Designing a minibinder for an HPt domain-containing protein

The target is an HPt domain-containing protein from Pseudovibrio exalbescens.

Target sequence: MIWKKNHFTALLDLLLTGLCDCIRDYFLSAVILDLPHLERVTFEDRSLQREVLTLFCTQLGAHLVRLGVGVDDDELLELLHTIKGAARGVGAVALAECVADEESRCRAGQSCRMERVSSVAVQTQQAIEHRLAALS

Starting binder sequence: SEEEEEEEEMRDMREFARIFRREVRAHIPSLTAEKIARLIAILRRFAESEEEEISGEKVMSAILSVLNQ

The predicted pose of the binder on its target:
């Protein structure tokens, strides 16, 4: 195909935007799931990695349902602590930081921002789903 | 008509951009800051060229050459 030069500026803008979007998507995904950490804790065993990630996603899903229907303050803190530990274990660094922040807020007598936890948890599930597809 | 011709050209640009995004995604694990700078430099060279028409095949070939290095 042949383009006139005066229209190439529009194409250039599309290409640069696309490049930035692709790089941004890649880095955001890497901030959510620490793959080097995950490789280390699963001994670079892809079968073990798949099992760990599948279990984590199943447990995370159950925790999110509990958070969504509401729990008392003591159960909330225990649940946040459990999610934090599991997230750190698999390298879900964004979720671990988010939940640690909310746990600290709750201990200081502030309300938990459940919408924030849910948003980061969904991003975490998506990153794990992409990783599981890559292991197949 | 001019409207139909312009609309077809925009469709071609969007399809080219779609192919470009696909190729970038395929090479993203090996995409260094040096490769990014070279891609930008190649695209600027085509934009700064004094030629009245730009071949999409030449642009894509140059892009792929950098991505495959």
């Amino acid at each position: 195909m042949i383009w006139k030069k005066n229209h190439f500026t529009a194409l250039l803008d599309l290409l640069l935007t696309g490049l930035c979007d692709c790089i941004r998507d890649y880095f955001l995904s890497a901030v959510i799931l620490d793959l080097p950490h995950l490789e280390r804790v699963t001994f670079e065993d892809r079968s073990l990695q798949r099992e760990v990630l599948t279990l984590f996603c199943t447990q995370l899903g159950a925790h999110l349902v509990r958070l969504g229907v509401g729990v008392d303050d003591d159960e909330l803190l225990e649940l946040l602590h459990t999610i934090k530990g599991a997230a750190r274990g698999v390298g879900a660094v964004a979720l671990a930081e988010c939940v640690a922040d909310e746990e600290s807020r709750c201990r200081a007598g502030q309300s938990c921002r459940m919408e924030r936890v849910s948003s980061v948890a969904v991003q975490t599930q998506q990153a794990i789903e992409h990783r599981l597809a890559a292991l197949s | 008509s001019e409207e139909e011709e312009e609309e077809e050209e925009m469709r071609d640009m969007r399809e080219f951009a779609r192919i470009f995004r696909r190729e970038v995604r395929a090479h993203i694990p090996s995409l260094t800051a040096e490769k990014i700078a070279r891609l930008i430099a190649i695209l600027r060279r085509f934009a700064e060229s004094e030629e009245e028409e730009i071949s999409g095949e030449k642009v894509m070939s140059a892009i792929l050459s950098v991505l495959n290095q």

All structures here are computed, and every effect on binding is an estimate drawn from them, untested by experiment.

1. What do E52D and E53I do to the starting binder, whose Glu52 makes a backbone hydrogen bond with the target's Lys5 and whose Glu53 rests against the target's Ile2? The variant is far less likely to bind, by the model, and has no reliable placement on the target. The old contacts do not explain this, and neither replacement can be singled out. The starting design remains the parent sequence, the best so far and the basis for the next round.

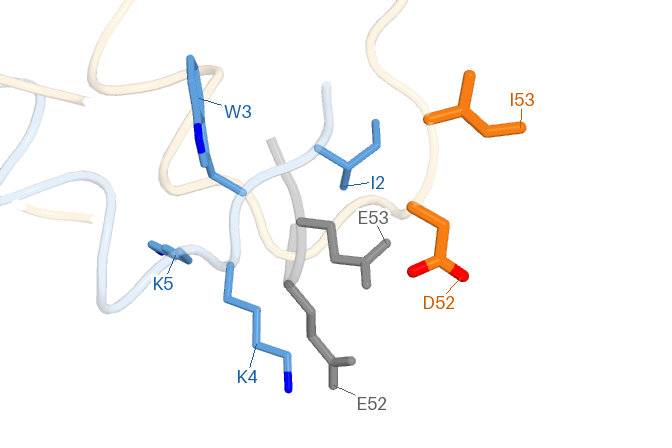
E52D and E53I overlaid on the earlier pose near target Ile2, Trp3, Lys4 and Lys5, with old side chains gray, new ones orange and target residues blue. Each close-up shows one of several predicted models, with close polar atoms joined by dashes; some don't hold up in repeat predictions, and the text doesn't count them.

2. How does the binder respond to R25K and L43A, given that Arg25 in its first helix touches target Cys22, and Leu43 in its second lies against target Leu12 and Leu15? It comes out far behind in the prediction, with no trustworthy pose. Lysine keeps the charge, while alanine removes most of a hydrophobic side chain. A gap beside the target's leucines is a plausible cause, though the paired replacements leave this unproven.

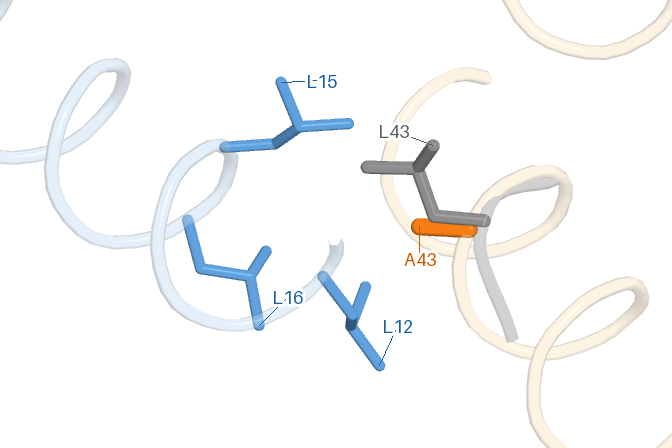
L43A laid onto the earlier pose beside target Leu12, Leu15 and Leu16.

3. What about R21W alone, where the first helix's Arg21 lies over target Gly18 and Cys22 and forms a salt bridge with target Asp21? The replacement is predicted to destabilize the complex severely, and no dependable arrangement emerges. Tryptophan is uncharged and its broad rings cannot bend as arginine does, so it may fit poorly against this part of the target helix.

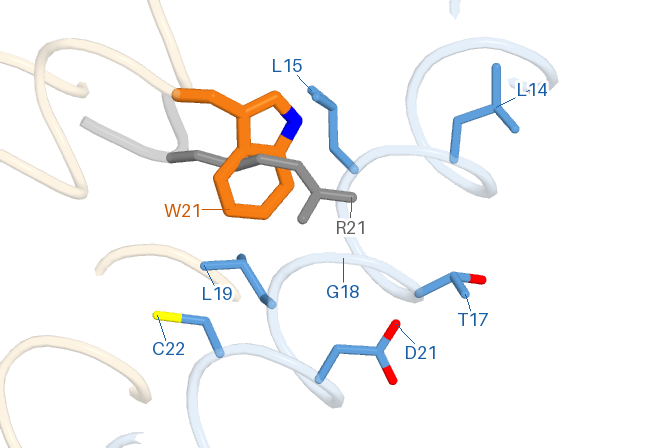
R21W and the target helix around Gly18, Asp21 and Cys22.

4. The binder's Ala17, in the first helix, only grazes target Leu14 and Leu15, and its loop residue Leu31 hardly reaches target Leu19 and Ile23; what follows from A17L with L31I? The prediction puts the pair well behind the parent sequence and cannot settle on a pose. A leucine at 17 might crowd the helices, or isoleucine might distort the loop, but such faint contacts cannot decide the matter.

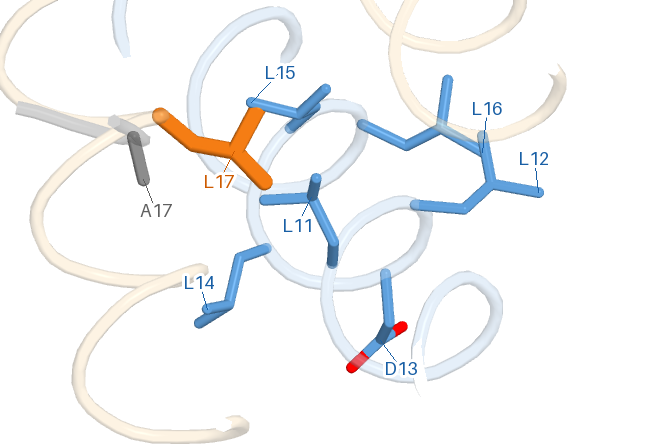
A17L superimposed on the earlier pose, facing target Leu11 through Leu16.

5. What happens in the binder's second helix with L39M and L43E, where Leu39 just brushes target Leu19 and Leu43 meets target Leu12 and Leu15? Binding becomes much less likely, by the model, and the binder's position is uncertain. Glutamate is the natural suspect, since a charge among leucines gives up water without gaining a partner, but the methionine's share is unknown.

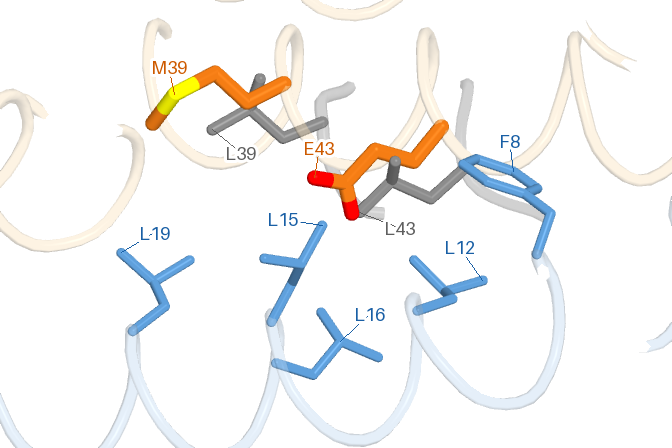
L43E and L39M with target Phe8, Leu12, Leu15, Leu16 and Leu19.

6. And if L43E is paired instead with E9D, which shortens a first-helix glutamate that touches target Trp3 and hydrogen-bonds to target His7? This combination is also predicted to destabilize the complex greatly, leaving no credible pose. The shared glutamate strengthens the suspicion about charge at binder position 43, although aspartate may also fall short of the target's His7.

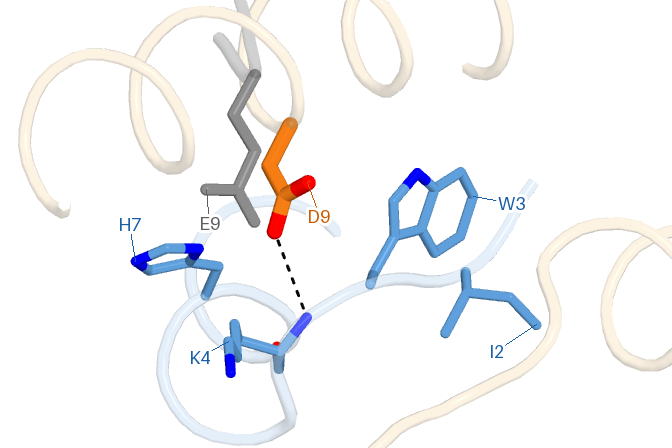
E9D near target Ile2, Trp3, Lys4 and His7.

7. How do I54R and S55V fare in the binder's short strand, where Ile54 pairs its backbone with target Trp3 and nestles against target Lys5 and Phe8, while Ser55 skims target Met1 and Ile2? They come out a long way behind in the prediction, without a convincing pose. Arginine would bring a positive charge close to the target's lysine and remove a hydrophobic partner for its phenylalanine. That could account for the loss, but valine may contribute.

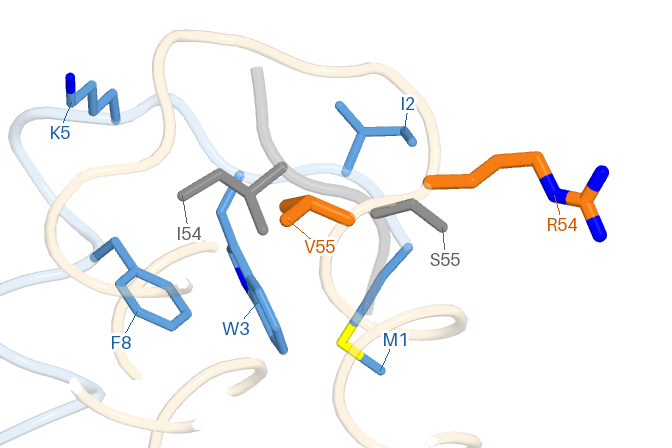
I54R and S55V placed on the earlier pose beside target Met1, Ile2, Trp3, Lys5 and Phe8.

8. What is the effect of E9Q with R21H, replacing the glutamate that hydrogen-bonds to target His7 and the arginine that pairs with target Asp21? The variant is less likely to bind, by the model. Its Gln9 keeps the target's Trp3 and His7 and adds a hydrogen bond to the backbone of Ile2. Its His21 still covers the target's Gly18 and Cys22 and bonds to the backbone of Leu15. However, the salt bridge disappears, and binder Phe20 loses target Leu19. The new hydrogen bonds may not make up for altered packing between the helices; the parent sequence stays.

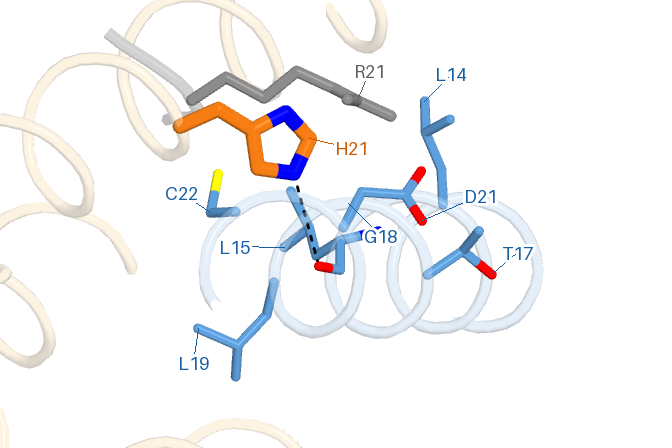
R21H beside target Leu15, Gly18, Asp21 and Cys22.

9. What does L43M do by itself to the binder site facing target Leu12 and Leu15? It comes out behind in the prediction, less drastically than the earlier variants at this position, though its pose is also unreliable. Methionine is hydrophobic but unbranched and more flexible, which suggests that leucine's shape matters here as well as its oiliness.

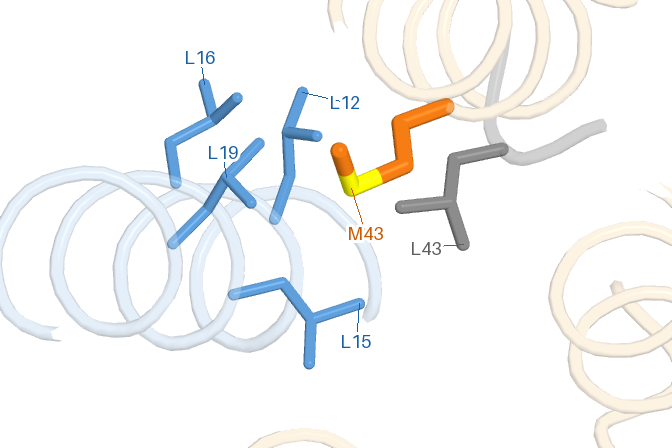
L43M among target Leu12, Leu15, Leu16 and Leu19.

10. The first helix's Phe20 presses on target Leu15 and Leu19, and the loop residue Ser49 makes a backbone hydrogen bond to target Lys5; what comes of F20I with S49Q? Together they are predicted to destabilize the complex sharply, and the model finds no firm placement. Isoleucine may cover the leucines less fully than an aromatic ring, but this round cannot separate that from a change in the loop.

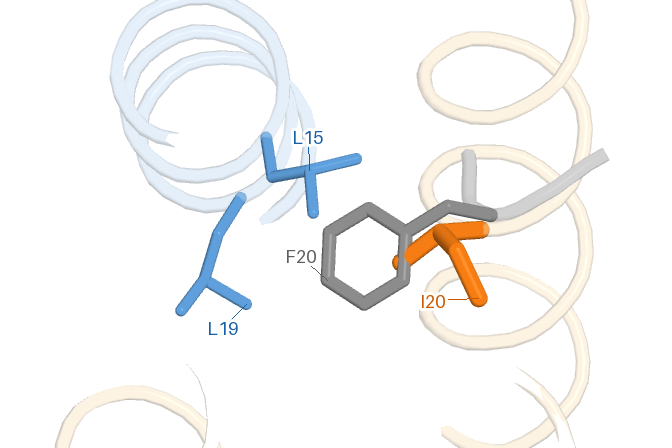
F20I overlaid on the earlier pose with target Leu15 and Leu19.

11. What does P29V do in the loop after the binder's first helix, where Pro29 has no lasting contact with the target? The binder is far more likely to bind, by the model. Val29 now sits against the target's Leu35, Pro36 and Glu39, and binder His27 gains a hydrogen bond to target Arg46. Removing proline's ring probably lets the loop settle, while valine supplies a compact hydrophobic surface. Binder Arg21 loses its salt bridge to target Asp21, so that pairing appears dispensable. This variant becomes the parent sequence.

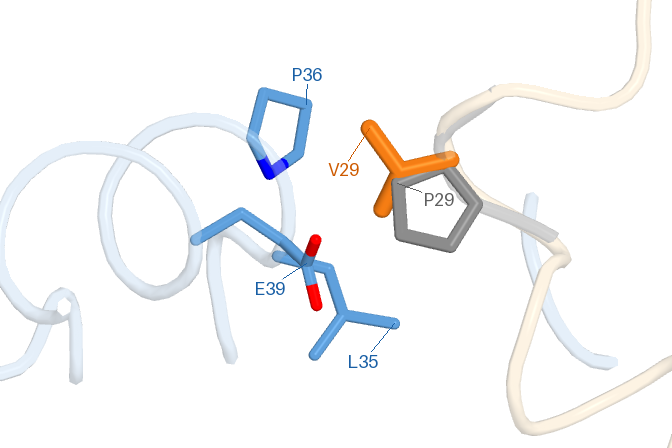
P29V with target Leu35, Pro36 and Glu39, the old binder laid onto the new pose.

12. Next door, the binder's Ile28 touches target Ile23 and Tyr26; how does the isomeric replacement I28L compare? It falls far behind the new parent sequence in the prediction. Leu28 keeps the target's Tyr26 but trades Ile23 for Cys22. The binder also loses contacts from Leu31 to target Ile23 and from Arg22 to target Ala134, along with the His27 hydrogen bond to target Arg46. Isoleucine branches closer to the backbone, and that shape seems to position the whole loop.

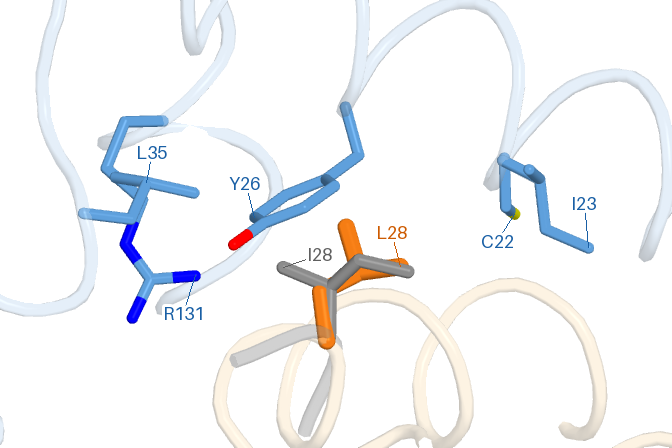
I28L amid target Cys22, Ile23, Tyr26, Leu35 and Arg131.

13. What does F20I do alone, with Val29 now in place, at the binder position that meets target Leu15 and Leu19? The variant is much less likely to bind, by the model, and lacks a dependable pose. This time the loss belongs to one replacement. Both side chains are hydrophobic, so phenylalanine's reach and flat face are probably what suit these leucines.

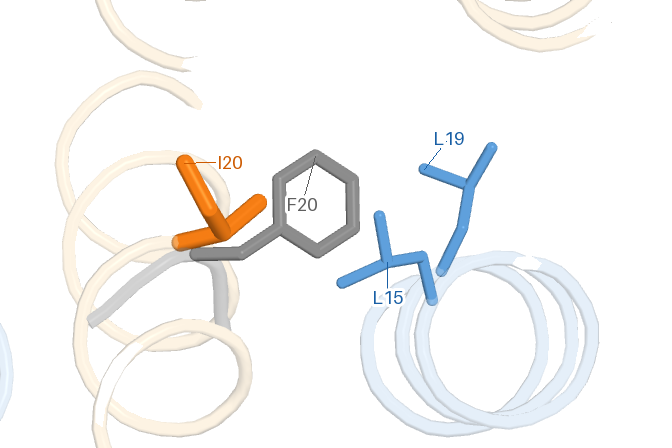
F20I alone, superimposed on the earlier pose next to target Leu15 and Leu19.

14. How is F46W received in the binder's second helix, where Phe46 leans on target Phe8? It comes out about level in the prediction. Trp46 keeps that aromatic contact, and binder Ala47 gains a backbone hydrogen bond to target Lys5, while binder Val59 loses target Phe8. There seems to be room for the larger ring but no net benefit, so the parent sequence keeps Phe46.

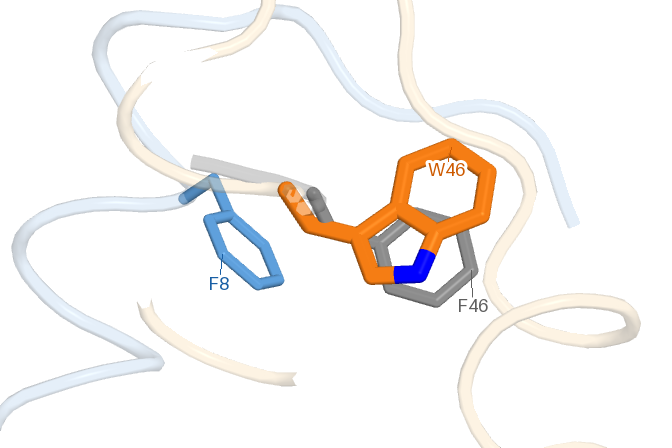
F46W beside target Phe8.

15. What results from A26R with I54L, when the first helix's Ala26 scarcely touches target Arg46, Arg131 and Ala134, and the strand's Ile54 pairs with target Trp3 and contacts Lys5 and Phe8? The pair is predicted to stabilize the complex and becomes the parent sequence. Binder Arg26 hydrogen-bonds to the backbone of target Ala134 and Ser136 and makes a backbone hydrogen bond with target Arg46, despite their like charges. Binder Leu54 keeps the strand pairing and target Phe8 but leaves Lys5.

Elsewhere, binder Glu6 gains a hydrogen bond to target His7, Met13 reaches target Ala10, and Ala47 takes over target Leu12 from Leu43. Binder Phe46 loses target Phe8, and Ser49 loses its bond to target Lys5. Arginine's reach to the end of the target chain may help, as may this repacking, but neither replacement can claim the credit alone.

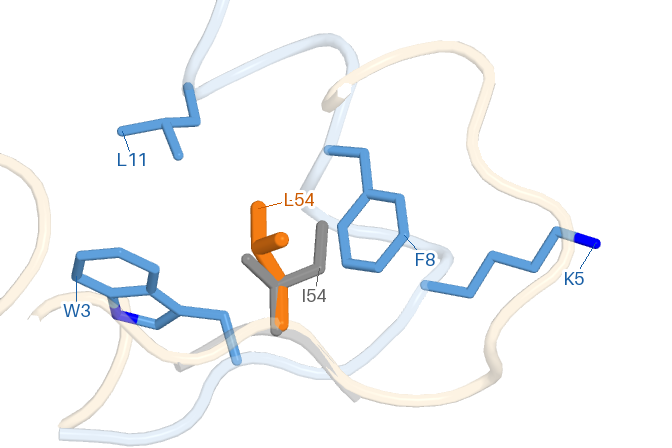
I54L with target Trp3, Lys5, Phe8 and Leu11.

16. What about D12E with E52D, where the first helix's Asp12 rests on target Met1 and the loop's Glu52 bonds backbone to backbone with target Lys5? The variant is about as likely to bind as before, by the model, and is not carried forward. Its Glu12 only brushes target Met1 and Trp3, its Asp52 keeps the backbone bond, and its Leu43 regains target Leu12. A backbone bond plausibly tolerates either acid. That casts suspicion on E53I in the first round, though the parent sequence has since changed.

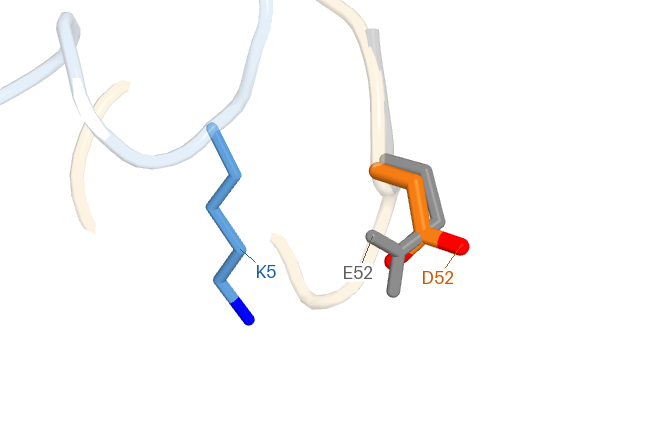
E52D next to target Lys5.

17. How do E5V and I28R turn out, given that the first helix's Glu5 hardly touches target Lys4 and the loop's Ile28 lies against target Tyr26? They come out far behind in the prediction, with no reliable pose, and are dropped. A long, charged arginine would be an awkward fit where even leucine is poorly tolerated, although an effect of Val5 cannot be excluded.

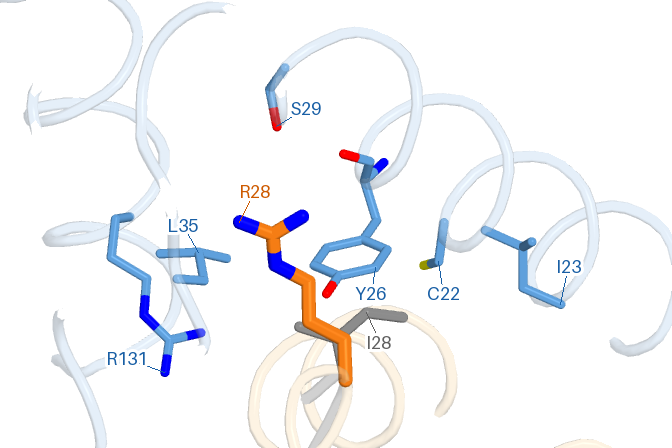
I28R laid onto the earlier pose near target Cys22, Ile23, Tyr26, Ser29, Leu35 and Arg131.

The best design overall is the one from round 15, carrying P29V, A26R and I54L. It is far more likely to bind than the starting design, by the model, and its interface is predicted with confidence.

Final binder sequence: SEEEEEEEEMRDMREFARIFRREVRRHIVSLTAEKIARLIAILRRFAESEEEELSGEKVMSAILSVLNQ

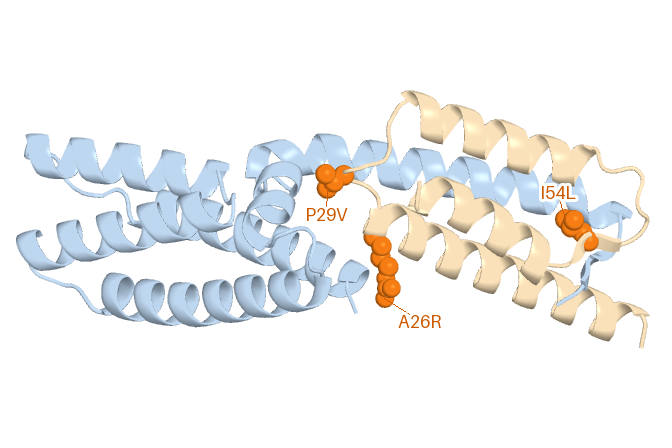
The final complex, with the target pale blue, the binder pale orange and side chains that differ from the start as orange spheres.

For this target, the predictions favor well-shaped hydrophobic side chains along the helix bearing its Leu11, Leu15, Leu19, Cys22, Ile23 and Tyr26. On the binder, single replacements support the aromatic Phe20, the branched Ile28 and Leu43, and the flexible Arg21 over tryptophan, while Met13, Phe16 and Val24 complete the modeled surface. The clearest gain comes from a compact valine in place of proline at binder position 29, facing target Leu35 and Pro36.

At the edges, the predictions favor backbone pairing with the target's Met1, Trp3 and Lys5, and polar partners for its His7 and Arg46. They also favor binder Arg26, reaching the target's last residues, together with a hydrophobic Leu54 against target Phe8. Binder position 46 accepts either aromatic tried, and position 52 appears to accept either acid. The predictions argue against charge at binder positions 28, 43 and 54, though only from paired replacements, and against assuming that one hydrophobic side chain can stand in for another at positions 20, 28 and 43.